Side-chain changes in a minibinder for a Microvirgula DUF4157 protein

The target, a DUF4157 domain-containing protein from Microvirgula: MSRPIDCRIIENALLARLAARVLGGRAAAMVIGRRLLLWGVPAQAFLDDVRWRRHEACHVLQYHRYGLAGFLLRYAWQTLRHGYRHNALEVEARAASDQPGFDERVHFHP

The starting minibinder, 76 residues long: MEEEELTEEEKEKIVKKMEKPLKFAIKIAEKVAKEAKKKGDKKKYLMTITWIGMVLYGYEQLKESVKNNDHKFYFF

Predicted starting complex, target first:
Amino acid sequence: MSRPIDCRIIENALLARLAARVLGGRAAAMVIGRRLLLWGVPAQAFLDDVRWRRHEACHVLQYHRYGLAGFLLRYAWQTLRHGYRHNALEVEARAASDQPGFDERVHFHP
Amino acid sequence: MEEEELTEEEKEKIVKKMEKPLKFAIKIAEKVAKEAKKKGDKKKYLMTITWIGMVLYGYEQLKESVKNNDHKFYFF
Repeated sequence: MSRPIDCRIIENALLARLAARVLGGRAAAMVIGRRLLLWGVPAQAFLDDVRWRRHEACHVLQYHRYGLAGFLLRYAWQTLRHGYRHNALEVEARAASDQPGFDERVHFHP
Repeated sequence: MEEEELTEEEKEKIVKKMEKPLKFAIKIAEKVAKEAKKKGDKKKYLMTITWIGMVLYGYEQLKESVKNNDHKFYFF
């Protein structure tokens, strides 16, 4: 029986503020395991954005696939080798944003 | 109540198995951050300290999951 993975939204997360500064934006989301750290927008704005939910759902599934350590080490390696934009984990997440129904794989909740 | 499910020794083994790889990676990242700071590479410095933060946050999640016997879904 397949059911969505639960992922808790953490609003006003200072670590996500750092991510926003790295990317040059005012808002950011970052997945760590089964937590979504959010900065710069309320949780409802994230929940209303289906493409954003799909993007972050992909990262939740990547953590599930590789484990915590596996994801973080792979993310660092990919970023060092290819940069942020061409990091394979981010490429996959951007592709997931365009897949109808992908958002149903993860249940995001505050 | 039933504490027979996992002993404190068993919980320590699970956490310690994940602890070493993460702490080793943090030590390397700290060196990368120090060199970036010396060179004035602000973007690389911020990126590296953010990654360290992600590792530390994830490690706290791991410890909480093991304490609550929820590790099965997190570490496949």

The target site is largely hydrophobic. Strand residues M30, I32 and L37 are joined by two helical patches, one with L18, A19 and V22, the other with L68, L72 and L73. R34, R35 and H64 supply polar groups. The binder initially meets this surface mainly through its second helix. All structures and outcomes here come from computational prediction and assessment of the interface, not from measurement.

Design 1. Q: Binder G58, in helix 2, only grazes target I32 and L68. What follows from changing G to T at position 58? A: Predicted affinity is lower than for the parent sequence, meaning the best so far. No reliable pose emerges, possibly because a branched side chain crowds the target.

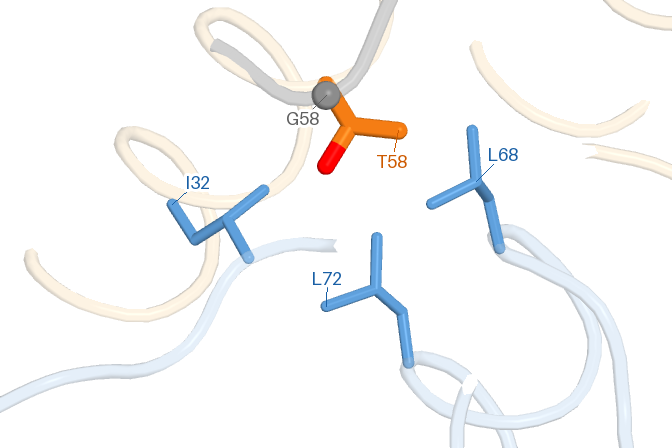
G to T at position 58 near target I32, L68 and L72, with the old side chain gray, the new one orange and target residues blue. Here and below, any dashes link polar atoms that lie close in one sampled model; the text goes by what most predictions agree on, which may be fewer bonds.

Design 2. Q: Binder M54, in helix 2, rests against target M30, I32 and L72. How does M to F at position 54 fare? A: It is strongly disfavored by the calculation, and the binder's placement is uncertain. A rigid ring may not fit where flexible methionine does.

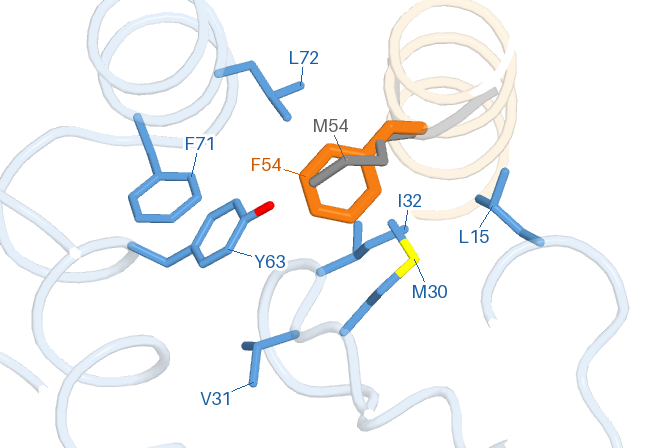
M to F at position 54, with target residues including M30, I32 and L72.

Design 3. Q: Binder Y59, in helix 2, brushes target L68. What about Y to L at position 59? A: This is a far better predicted binder and becomes the parent sequence. Leucine also hardly reaches L68, but binder L22 gains contact with target L73. The benefit may be indirect, through how the binder's helices settle.

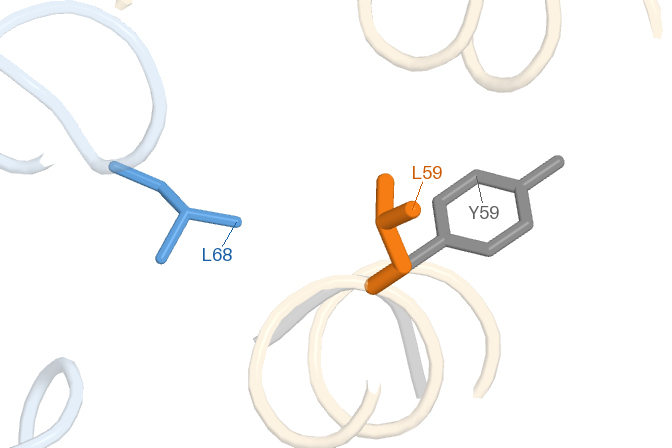
Y to L at position 59 beside target L68.

Design 4. Q: Binder A25, in helix 1, lies just within reach of target L73. What does A to I at position 25 do? A: It scores below the parent sequence. Isoleucine does pack against L73, so the contacts leave the decline unexplained.

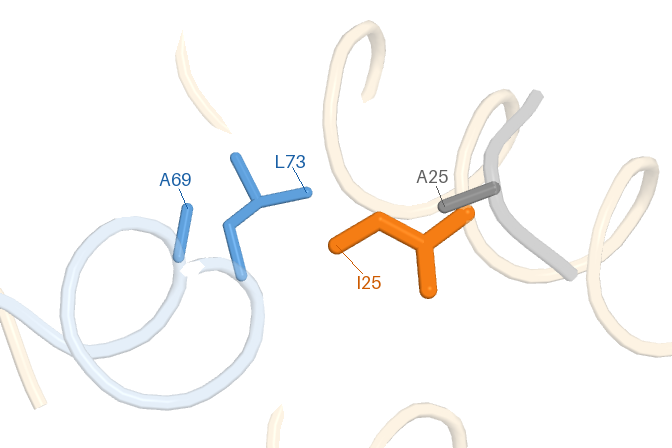
A to I at position 25 near target A69 and L73.

Design 5. Q: Binder M54 still meets target M30, I32 and L72. How does M to F at position 54 fare with binder L59 present? A: Predicted affinity is much lower. The ring keeps M30 and I32 but trades L72 for target A19, while binder Y57 reaches target L15. Methionine seems better shaped to span the strand residues and L72.

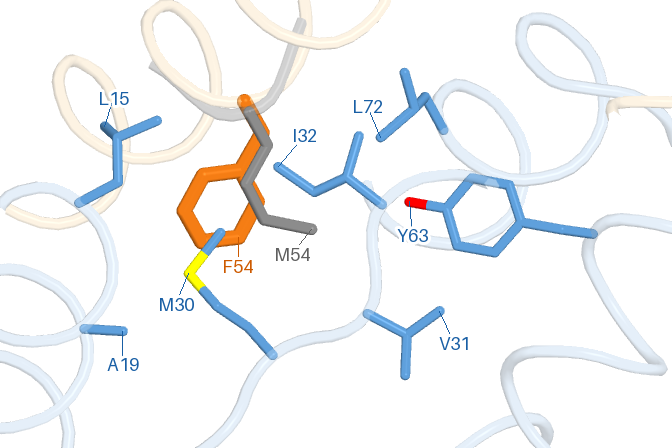
M to F at position 54, with target residues including A19, M30, I32 and L72.

Design 6. Q: Binder W51, in helix 2, covers target L72, L73 and A76 and hydrogen-bonds to the L72 backbone. What happens with W to M at position 51? A: The change is computed to be unfavorable. Methionine touches target T79 instead, as does binder M47, and binder Y74 gains a backbone hydrogen bond with target L68. These gains probably cannot replace tryptophan's broad ring and NH donor.

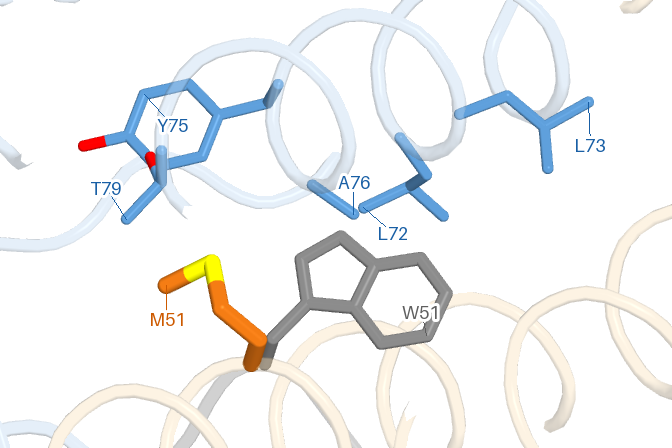
W to M at position 51 among target L72, L73, Y75, A76 and T79.

Design 7. Q: Binder T50, in helix 2, sits against target A19. How does T to I at position 50 compare? A: It gives a poorer predicted binder. Isoleucine contacts target L18, A19 and V22, and binder L46 also meets V22. The wider hydrophobic contact does not explain the loss.

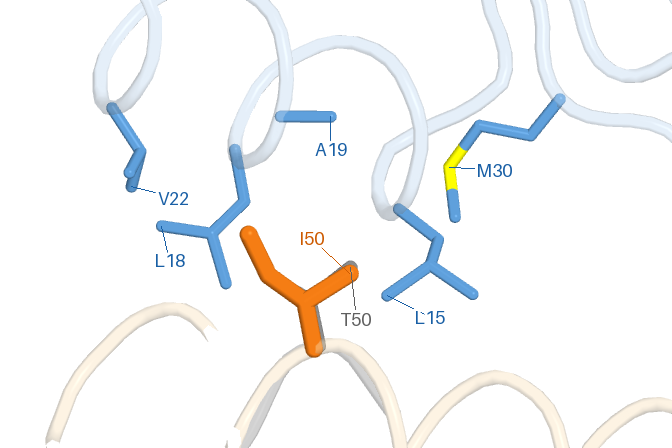
T to I at position 50, with target residues including L18, A19 and V22.

Design 8. Q: Binder F76, the last residue, skims target L68. What comes of F to N at position 76? A: The calculation strongly favors it, making this the parent sequence. Asparagine lies against target H64. Binder L62 gains packing with target L68, binder F73 with target I5, and binder D70 forms a backbone hydrogen bond to target R34. Removing the ring may let the binder's whole end seat more closely.

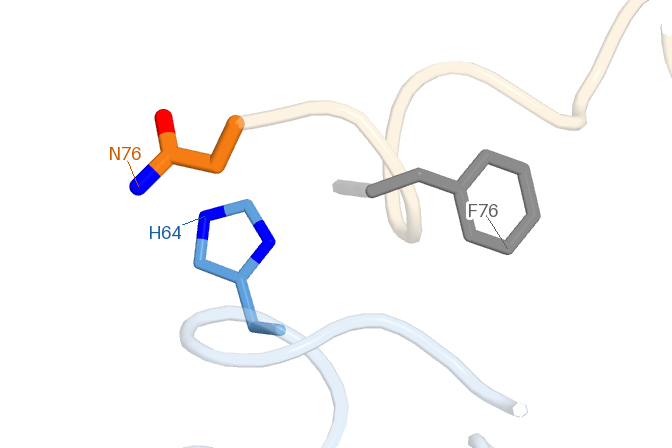
F to N at position 76 beside target H64, with the old binder overlaid on the new pose.

Design 9. Q: Binder S65, in helix 2, has only glancing contact with target R34. What does S to A at position 65 bring? A: Predicted affinity is about the same, and serine stays. Alanine is equally peripheral. Binder Q61 and Y74 gain hydrogen bonds, while binder F73 loses one and T50 and L62 lose packing, so the shifts may cancel.

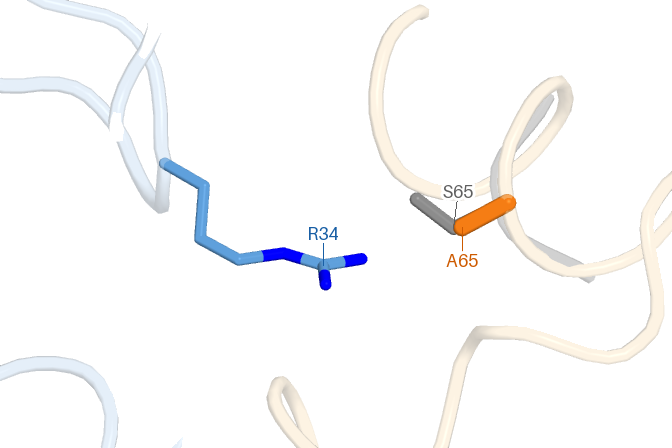
S to A at position 65 near target R34.

Design 10. Q: Binder L46, in helix 2, lightly touches target L18, R21 and V22. What about L to F at position 46? A: It scores about level with the parent sequence and is not kept. The ring rests on L18, apparently adding little at this edge of the site.

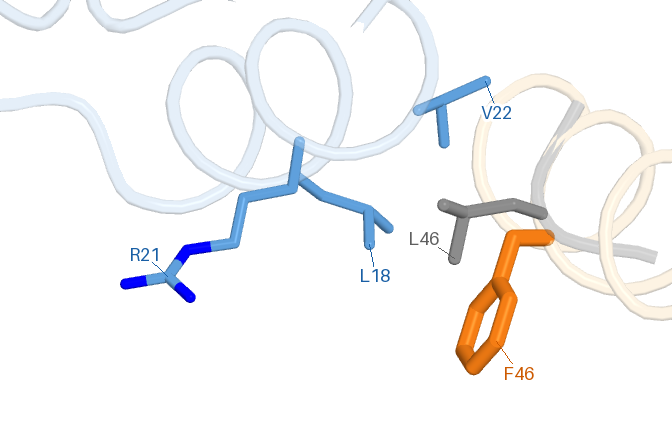
L to F at position 46 near target L18, R21 and V22.

Design 11. Q: Binder N76 leans on target H64. What is the effect of N to Y at position 76? A: Predicted affinity is lower, although tyrosine also contacts H64. Both aromatic residues tried here trail asparagine, suggesting that this terminus suits a smaller, polar side chain.

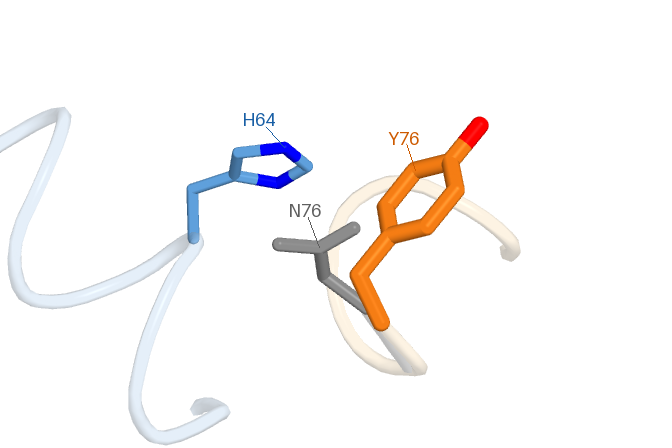
N to Y at position 76 beside target H64.

Design 12. Q: Binder L62, in helix 2, contacts target L68. How does L to F at position 62 turn out? A: It scores above the parent sequence and replaces it. Phenylalanine keeps the L68 contact, while binder F73 loses target G33. The broader ring may cover the hydrophobic leucine more fully.

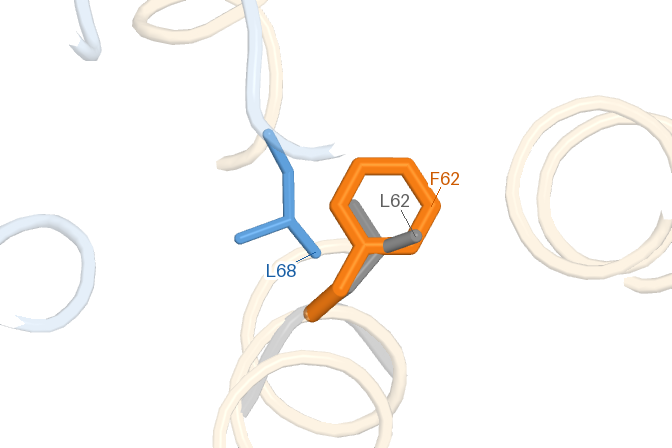
L to F at position 62 beside target L68.

Design 13. Q: Binder G58 still scarcely touches target I32 and L68. What happens with G to I at position 58? A: The result is a far poorer predicted binder, with no dependable pose. Together with the threonine result, this suggests too little room for a branched side chain.

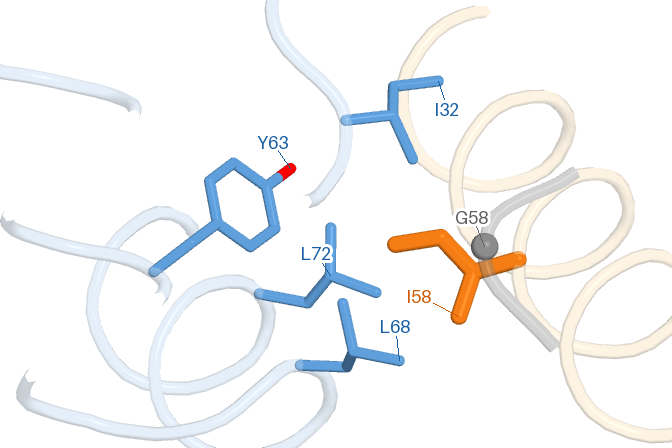
G to I at position 58 near target I32, Y63, L68 and L72.

Design 14. Q: Binder L22, in helix 1, nestles among target L68, A69, L72 and L73. What does L to V at position 22 do? A: It is computed to be very unfavorable. Valine retains only A69, probably because it is too short to reach the target's leucines.

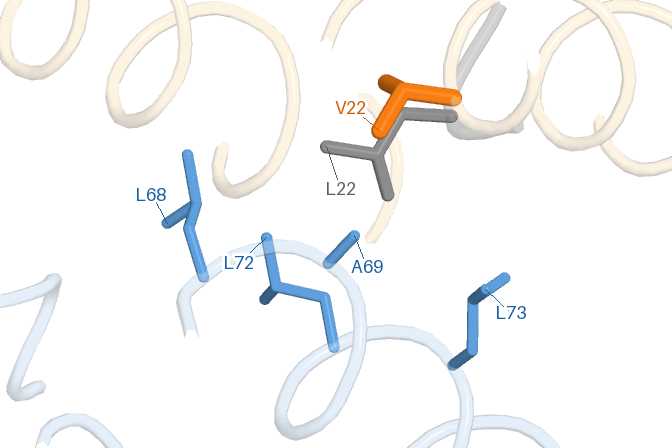
L to V at position 22 among target L68, A69, L72 and L73.

Design 15. Q: Binder F73, in helix 3, contacts target I5, R34, V60, Y63 and H64, with a backbone hydrogen bond to H64. What follows from F to G at position 73? A: The calculation disfavors it. Glycine makes only a backbone hydrogen bond to R34. Binder W51 loses target L73, binder F62 loses target L68, and binder D70 loses its backbone bond to R34. The ring likely steadies the interface beyond its own pocket.

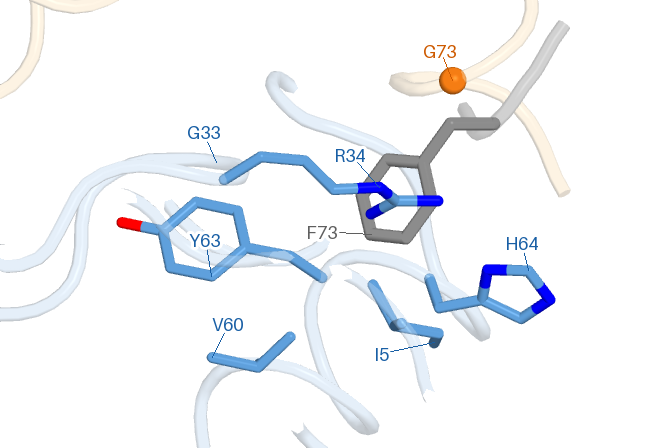
F to G at position 73 among target I5, G33, R34, V60, Y63 and H64.

Design 16. Q: Binder Q61, in helix 2, hydrogen-bonds to target R35. How does Q to E at position 61 compare? A: Predicted affinity is essentially unchanged, and glutamine stays. Glutamate lies against R35 and forms a salt bridge, whose benefit may be offset by the cost of drawing charges out of water.

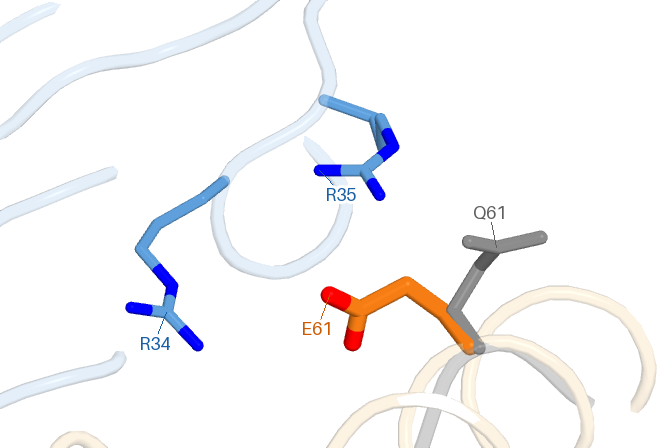
Q to E at position 61 near target R34 and R35.

The best of the series is design 12, a far better predicted binder than the start, with a confidently modelled interface. It carries Y to L at position 59, L to F at position 62 and F to N at position 76.

Its sequence: MEEEELTEEEKEKIVKKMEKPLKFAIKIAEKVAKEAKKKGDKKKYLMTITWIGMVLYGLEQFKESVKNNDHKFYFN

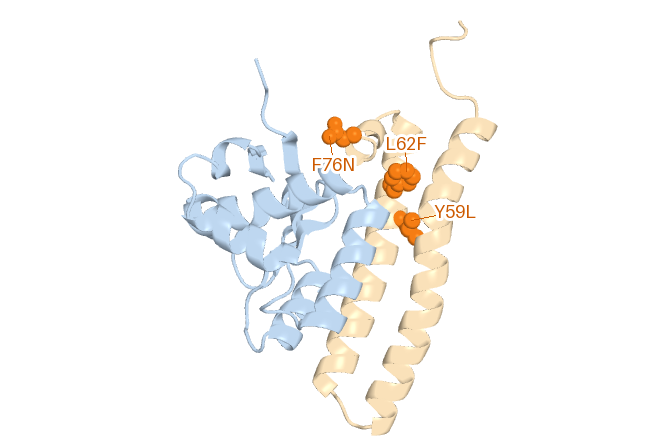
The whole final complex, with the target pale blue, the binder pale orange and the side chains that differ from the start as orange spheres.

For this target, the predictions favor a closely fitted hydrophobic interface. On the binder, that means leucine at 22 to reach the target's helical leucines, tryptophan at 51 for packing and a hydrogen bond, flexible methionine at 54, and aromatic rings at 62 and 73. They also favor leucine over tyrosine at 59 and small, polar asparagine at 76. Binder D70 pairs with target R34, and either glutamine or glutamate at 61 suits target R35.

The calculations argue against branched replacements for binder G58, aromatic rings at 54 or 76, and trimming the side chains at 22, 51 or 73. They also disfavor isoleucine at 25 or 50, where added hydrophobic contact comes with lower predicted affinity.